A surface lined with arginines, broken up by acidic residues, tyrosines and stretches of loop backbone, poses a mixed chemical problem: a binder has to fit its shape while making up for the water that every buried polar group loses. The surface here belongs to a flavin reductase family protein from Pseudomonadota, and the binder is a nanobody. Nothing here is measured; the structures and all effects on binding are a model's predictions.

Target sequence: MSLDTRDFRRALGTFATGVTVVTSRGPGGEPLGVTANSFNSVSLDPPLVLFSLDRGAYSLKAFEAAGVFAINILSERQRHLSEGFARSRSDKWRNVAYEVWDTGAPILTDSLASFECLTHSTHDGGDHVIFVGRVQRLRYSEEGLPLLYFRGGYCALGQTE

Starting nanobody: QVQLVESGGGSVQPGESLRLSCQASGRSIEDDDMAWYRQAPGKQRELVARINYFDGTDYGDSAWGRFTISRDNTRNTVYLQMTSLNVEDTAVYYCNGKEYKSNFPAGFNDYWGRGTQVTVSS

Structure prediction before any mutation:
Amino acid sequence: MSLDTRDFRRALGTFATGVTVVTSRGPGGEPLGVTANSFNSVSLDPPLVLFSLDRGAYSLKAFEAAGVFAINILSERQRHLSEGFARSRSDKWRNVAYEVWDTGAPILTDSLASFECLTHSTHDGGDHVIFVGRVQRLRYSEEGLPLLYFRGGYCALGQTE
Amino acid sequence: QVQLVESGGGSVQPGESLRLSCQASGRSIEDDDMAWYRQAPGKQRELVARINYFDGTDYGDSAWGRFTISRDNTRNTVYLQMTSLNVEDTAVYYCNGKEYKSNFPAGFNDYWGRGTQVTVSS
């Protein structure tokens, strides 16, 4: 008996997430970026986070070789960055503001938070590779609202309680 | 290979309606995000409407309130119902699909139809 892929995707979609752009640097120093909602915390000591990347992504080998990455948690004003970095093979970086910290990975300006990581380990995740990063530096905003993803669509944070 | 064939375009007068169809072959669209884009002469291609695998919909600014995207997975077809058409809706309309290898909105490959012309003139 095999699991119905549609049911699996629908069940996964009930778990509301934030949206991130995961960034790194290519072998020539060029910026890399990909939209992901697979971000999660892993550990406080050592400080670890994770995300997963599709093995079919054009940038997979570059992310593996870089040994560094940054997680940029998007605000509700940054849906355009999520959509831009979700595409394969596009000029993703035209008009994208970022700074560079210690690793060369772009740190997107106005993100709700950014975590600059050294790649701690990678793991087989079936059709994805799981990247675990050790956080070296971070920044977060005390203001702003998150960009959310739920049931295959973007949504806004409702009233908090 | 995935092929998308648009139909239902044509010439109409302002205020009239059209229904565009996009027939897919080579792949089931059930698990894909599907969309309509358009390109008017001298302008860049712009999003008109999209429908995700959950049947959630999203619309471009120019289409909001007037157009409705839908799909019939049993017919492997996506539709765009356009109402209250005006001259600025004149464009080639393209069907688009995004093939995902996973549950996430990223890491997709686009596939496109050849387009169908919609002309709105008095």

Numbering runs sequentially along each chain and follows no antibody scheme. Each variant is made from the running best and compared with it, beginning with the starting design.

N52H replaces a CDR2 asparagine that lies against target G152 and hydrogen-bonds to its backbone. The predicted consequence is that binding worsens. The variant has no reliable pose, so its contacts are unknown, but an imidazole ring may be too bulky this close to the target's backbone. The starting design stays.

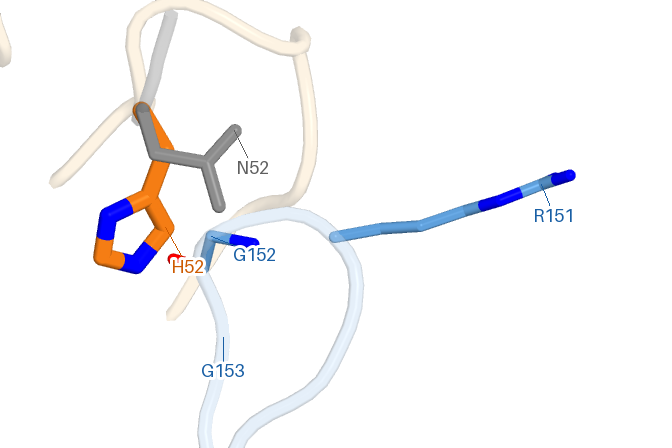
N52H laid onto the earlier design's pose beside target R151, G152 and G153, with the old side chain gray, the new one orange and target residues blue. Throughout, dashed lines are the polar contacts of just the one model drawn; the description keeps to bonds found in a majority of the models.

F54I/Y100W/D110Q changes a CDR2 phenylalanine resting on target R10, G13 and R151, a CDR3 tyrosine that grazes target R9, and a CDR3 aspartate with no lasting contact. In this variant, the binder's modelled hold on the target is weaker. No dependable structure emerges, and the set is dropped. Losing a flat ring that suits arginine side chains is a plausible cost, though the replacements cannot be judged separately.

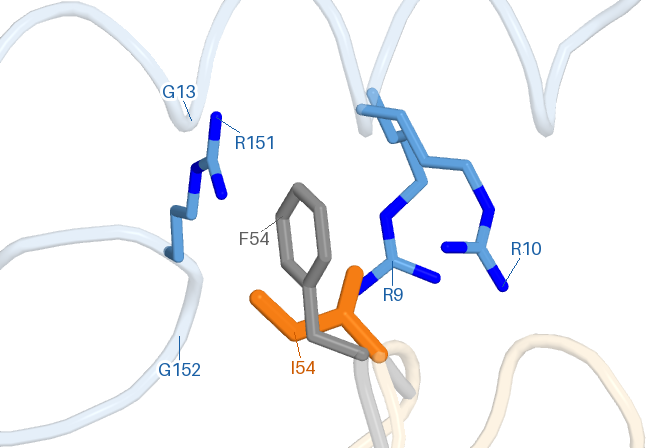
F54I laid onto the earlier pose, among target R9, R10, G13, R151 and G152.

D31E lengthens a CDR1 aspartate that touches target R6 and makes a backbone hydrogen bond with target R9. Under D31E, the interface is expected to become neither stronger nor weaker. The glutamate still touches R6 and now forms a salt bridge with R9 in place of the hydrogen bond, apparently an even trade. The binder keeps D31.

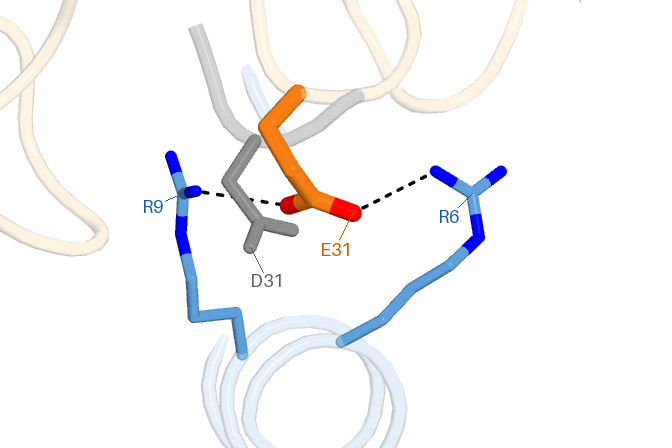
D31E with target R6 and R9.

F104P replaces a CDR3 phenylalanine that leans on target N37. What F104P does to predicted binding is strengthen it. The proline sits against target Y149, makes a backbone hydrogen bond with N37, and brings binder P105 against N37 too. Elsewhere, hydrogen bonding with target R9 passes from binder D31 and Y53 to Y100, Y53 meets target G152, and binder N103 leaves target L12. Proline restricts the backbone, so it may hold the loop in a shape that fits this patch. This variant becomes the running best.

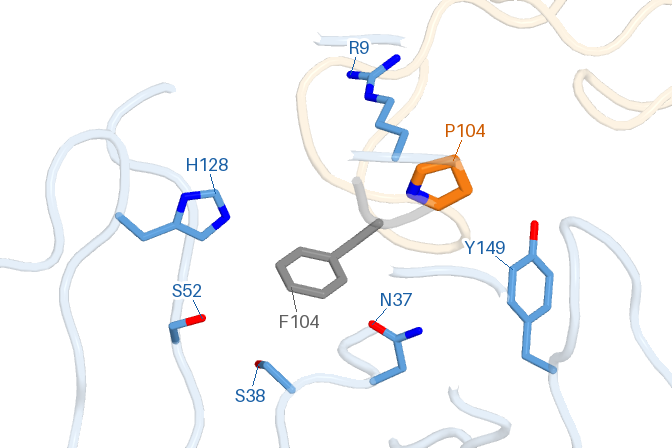
F104P with nearby target residues, including R9, N37, H128 and Y149.

Y53T removes a CDR2 ring that now contacts target R10 and G152, at a position with a backbone hydrogen bond to R10. Adding Y53T to the binder is expected to make binding little different. Threonine keeps the hydrogen bond, and binder F54 takes over the contact with G152, which may explain why the ring is dispensable. The replacement is not carried forward.

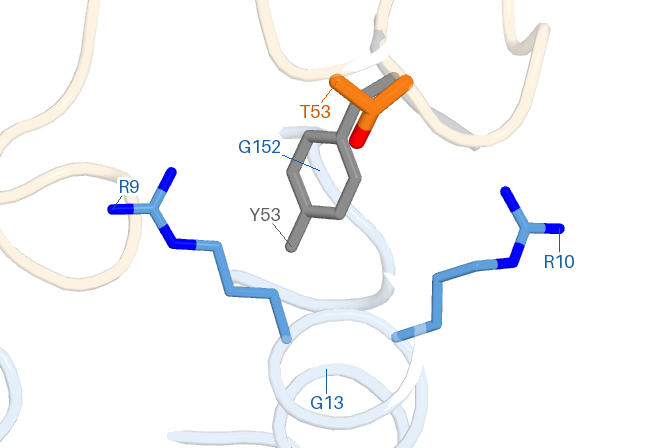
Y53T with target R9, R10, G13 and G152.

G107R puts a long, positively charged side chain on a CDR3 glycine that only brushes target A86. The computed result is that binding improves. The arginine forms a salt bridge with target D54 and lies along target G56 and A57. Binder P104 also gains contact with target R9, and P105 with target Y154, while Y100 loses its hydrogen bond to R9. Reaching an acidic partner probably supplies the gain, showing how a positive charge can suit even an arginine-rich site. The running best now carries F104P/G107R.

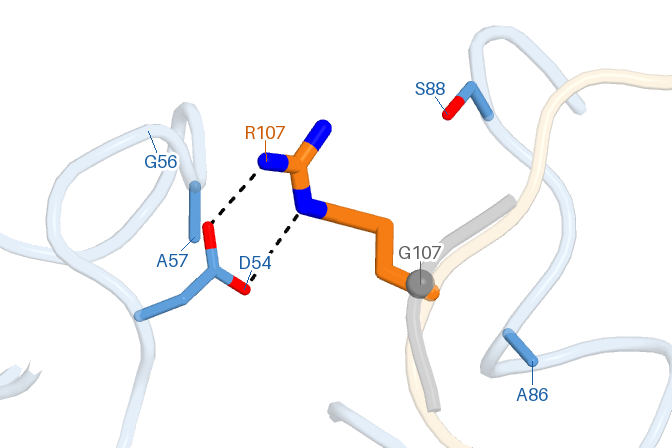
G107R with target D54, G56, A57, A86 and S88.

P104I exchanges the proline that touches target R9 and Y149 and makes the backbone hydrogen bond with target N37. In the P104I variant, the binder's predicted hold is far weaker. The model cannot place it with confidence. Isoleucine is nonpolar too, which suggests that proline's shape and backbone restraint matter more than hydrophobicity. P104 stays.

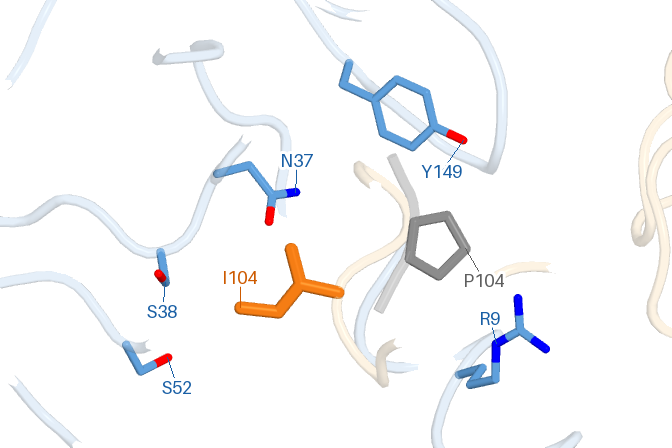
P104I laid onto the earlier pose, near target R9, N37 and Y149.

P104F returns that same proline, with its contacts to target R9, N37 and Y149, to the original phenylalanine. Under P104F, the interface is expected to become much weaker. The ring reaches Y149, but the R9 contact and N37 hydrogen bond disappear, and binder P105 parts from target Y154. This again points to a role for proline in arranging the loop, and it is retained.

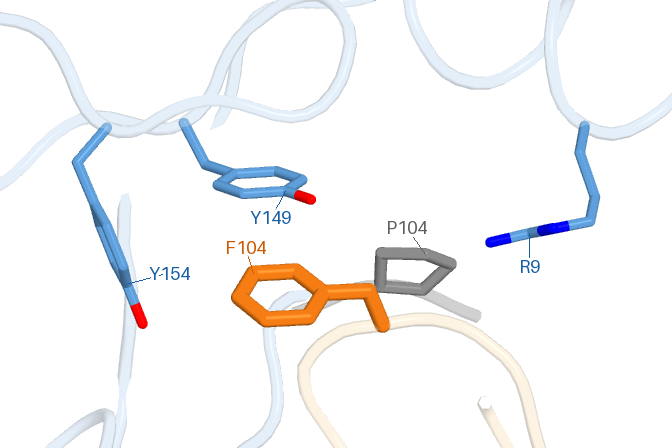
P104F with target R9, Y149 and Y154.

N52S shortens the asparagine that now hydrogen-bonds to the backbone of target R151 and G152 and rests on G152. What N52S does to modelled binding is leave it about as it is. Serine stays against G152 without those hydrogen bonds, and binder Y100 regains its bond to target R9. Taken with the histidine result, this suggests that small size matters more here than the bonds themselves. The running best keeps N52.

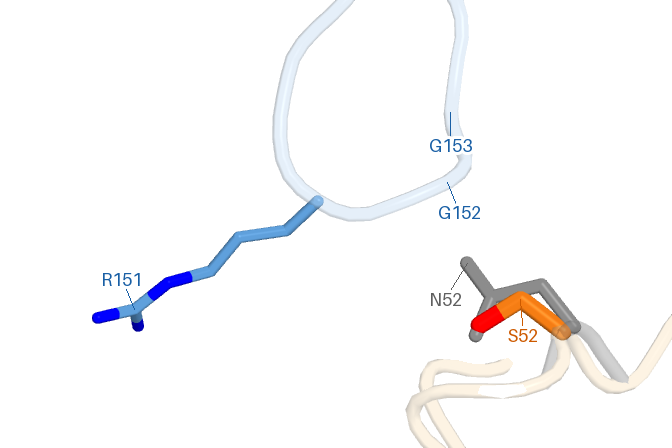
N52S with target R151, G152 and G153.

R107K keeps the charge of the arginine that pairs with target D54 and lies along target G56 and A57. Adding R107K is predicted to make binding weaker. Lysine hydrogen-bonds to the backbone of G56 but loses the salt bridge and the packing, and a new bond from binder S102 to target D54 does not appear to compensate. Arginine's longer reach and flat guanidinium group seem to count beyond charge alone, and R107 stays.

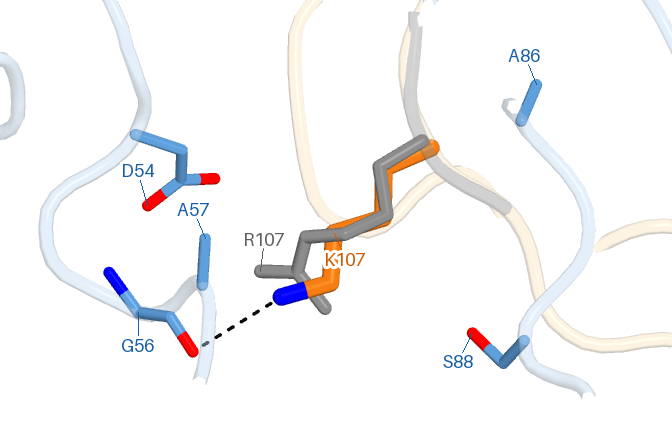
R107K with target D54, G56, A57, A86 and S88.

Y53E/F54D/S102N alters both CDR2 and CDR3. Binder Y53 touches target G152 and has a backbone hydrogen bond with R10; F54 rests on target R10 and R151; and S102 touches target D54 and hydrogen-bonds to target H128. The predicted consequence is that binding worsens sharply. There is no trustworthy pose, and the set is discarded. Acids near arginines may be a poor exchange for aromatic packing, but the change at 102 could also be responsible.

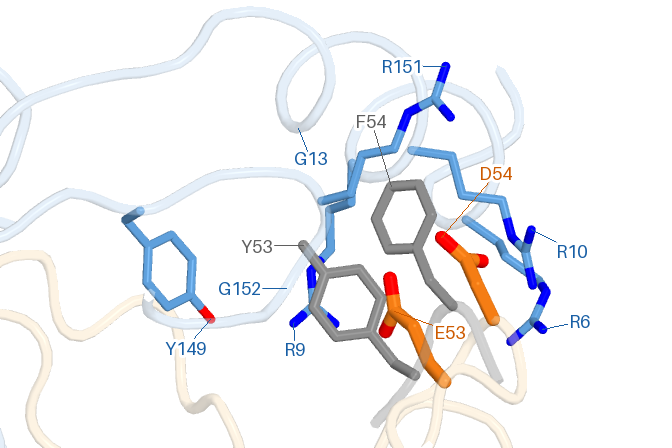
Y53E/F54D laid onto the earlier pose, near target R9, R10, R151 and G152.

A106T enlarges a CDR3 alanine in light contact with target T35 and A86. In the A106T variant, the binder's computed hold is much weaker. Its new contacts cannot be assigned reliably. One reading is that the alanine occupies a space too tight for a branched side chain, however little contact it makes. The replacement is dropped.

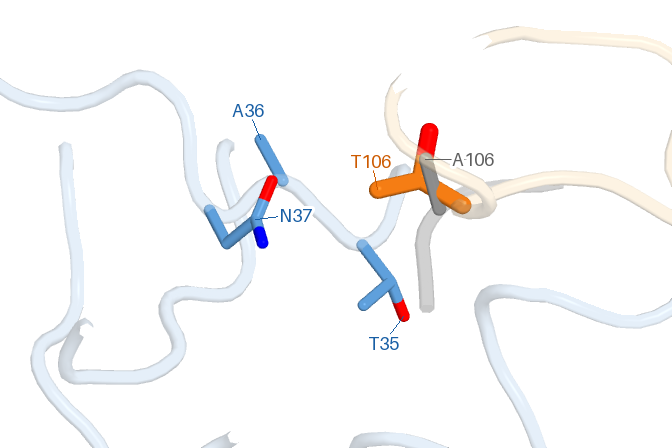
A106T with target T35, A36 and N37.

P105A removes the CDR3 proline ring that nestles against target N37, Y149 and Y154. Under P105A, the interface is expected to become far weaker. No convincing pose is found. Alanine offers the tyrosines less surface and frees the backbone, and either could account for the loss. P105 stays.

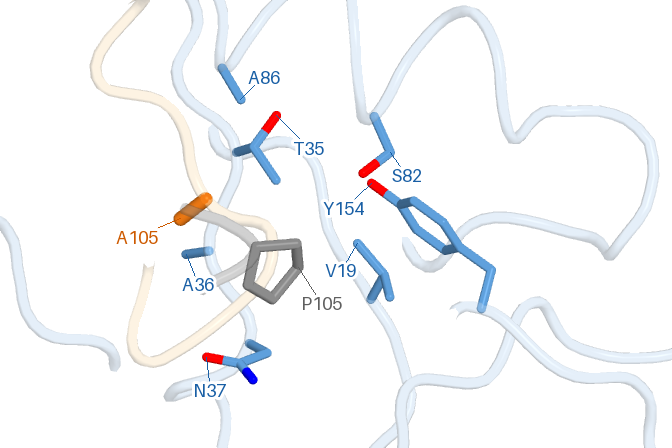
P105A laid onto the earlier pose, near target V19, T35, N37 and Y154.

F108K replaces a CDR3 phenylalanine that lies across target E83, A86 and R87 while its backbone pairs with that of target A86 and S88. What F108K does to predicted binding is weaken it greatly. The resulting geometry is uncertain. Lysine could in principle pair with E83, but it brings positive charge toward R87 and removes a ring that may steady the backbone pairing. F108 is kept.

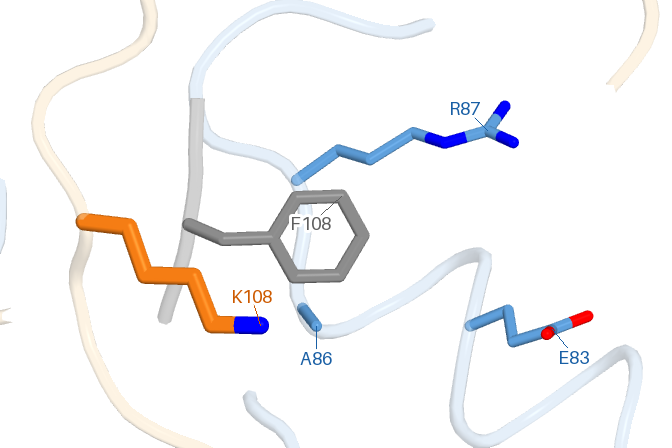
F108K with target E83, A86 and R87.

P105H puts a larger, polar ring where proline meets target N37, Y149 and Y154. Adding P105H should make binding far weaker, according to the model. This variant also lacks a reliable pose. Since both a smaller and a larger residue fare badly, the position probably depends on proline's particular geometry. The running best is unchanged.

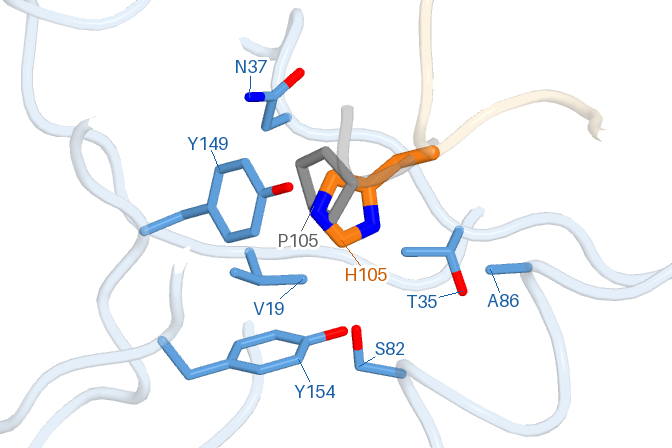
P105H with target residues including N37, Y149 and Y154.

D55S takes the charge off a CDR2 aspartate that only skims target R10. The computed result is that binding holds. Serine makes no persistent contact, consistent with a peripheral position that contributes little either way. D55 remains.

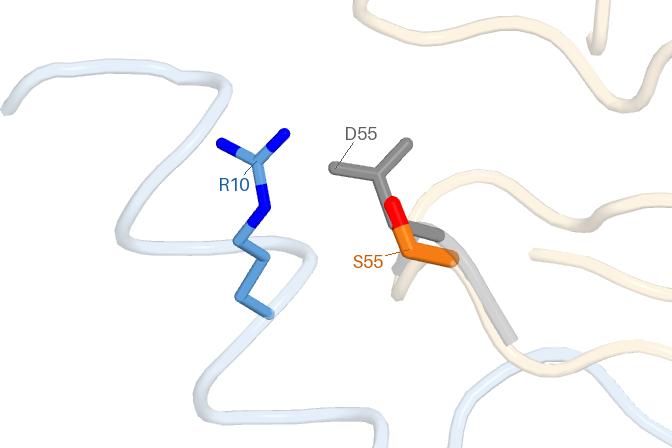
D55S with target R10.

R107T/F108Y/D110W changes a closely engaged stretch of CDR3. Binder R107 pairs with target D54, F108 lies on target E83, A86 and R87, and D110 now forms a salt bridge with target R87. In this variant, the binder's predicted hold is far weaker. No pose is secure enough to show contacts. Removing the charges behind both salt bridges is a likely cost, the tyrosine's own effect is unknown, and none of the replacements is kept.

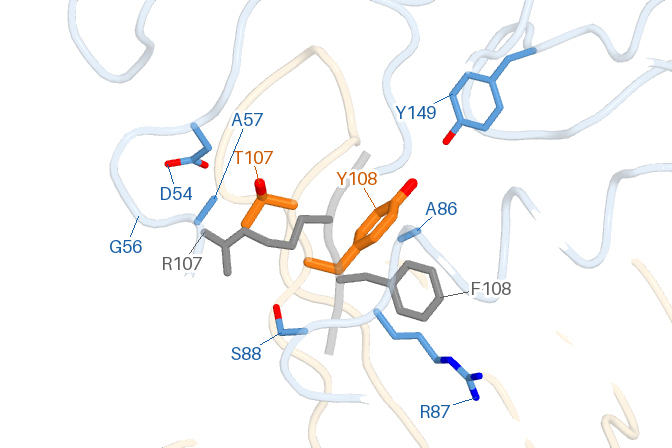
R107T/F108Y with target residues including D54, G56, A86 and R87.

D58E/A106S/D110E lengthens a CDR2 aspartate that currently has no stable contact, adds a hydroxyl to the alanine beside target T35 and A86, and lengthens the aspartate paired with target R87. Under these replacements, the interface is expected to become stronger. Binder E58 reaches target R79 to form a salt bridge, S106 lightly touches target T35, A36, N37, F85 and A86, and E110 keeps the bridge to R87 without the packing. Binder P105 loses contact with target Y154. The added charge pair and a snugger fit at 106 are both plausible reasons, but neither is tested alone. All three replacements are carried forward.

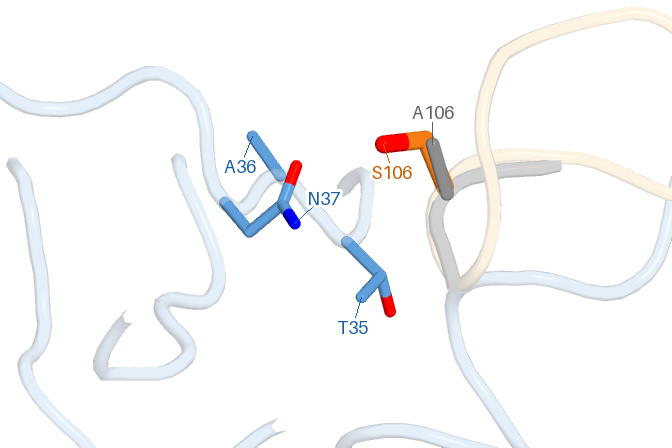
A106S with target T35, A36 and N37.

The D58E/A106S/D110E variant is the overall best, differing from the start by D58E/F104P/A106S/G107R/D110E. Its predicted binding is far better than the starting design's, and its interface is modelled with moderate confidence.

Final nanobody: QVQLVESGGGSVQPGESLRLSCQASGRSIEDDDMAWYRQAPGKQRELVARINYFDGTEYGDSAWGRFTISRDNTRNTVYLQMTSLNVEDTAVYYCNGKEYKSNPPSRFNEYWGRGTQVTVSS

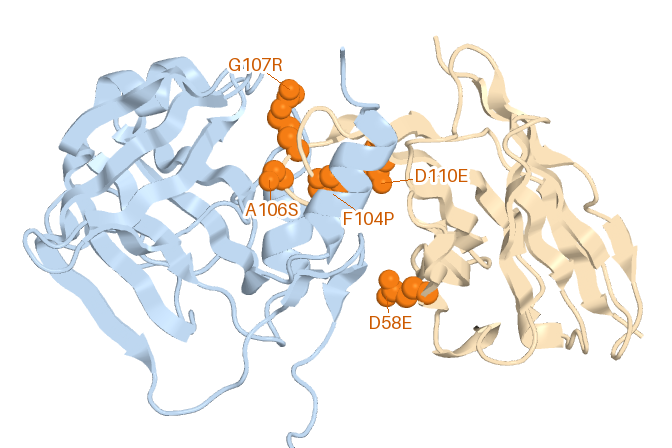
The whole final complex, with the target pale blue, the binder pale orange and side chains that differ from the start as orange spheres.

The predictions favor an interface carried by a precisely shaped CDR3. That means prolines at 104 and 105 by target N37 and Y149, a small unbranched residue at 106, arginine at 107 to reach target D54, and phenylalanine at 108, where the backbone pairs with the target's A86 to S88 loop. Around this core, the best design meets target R6, R9, R79 and R87 with acids at 30, 31, 58 and 110, though their individual worth is not established. In CDR2, the predictions favor a small polar residue at 52, tolerate threonine at 53 and serine at 55, and support keeping F54 against target R10 and R151, on the evidence of combined replacements only. They argue against replacing either proline, putting a ring at 52 or a branch at 106, using lysine at 107 or 108, and assuming that any acid placed near an arginine will help.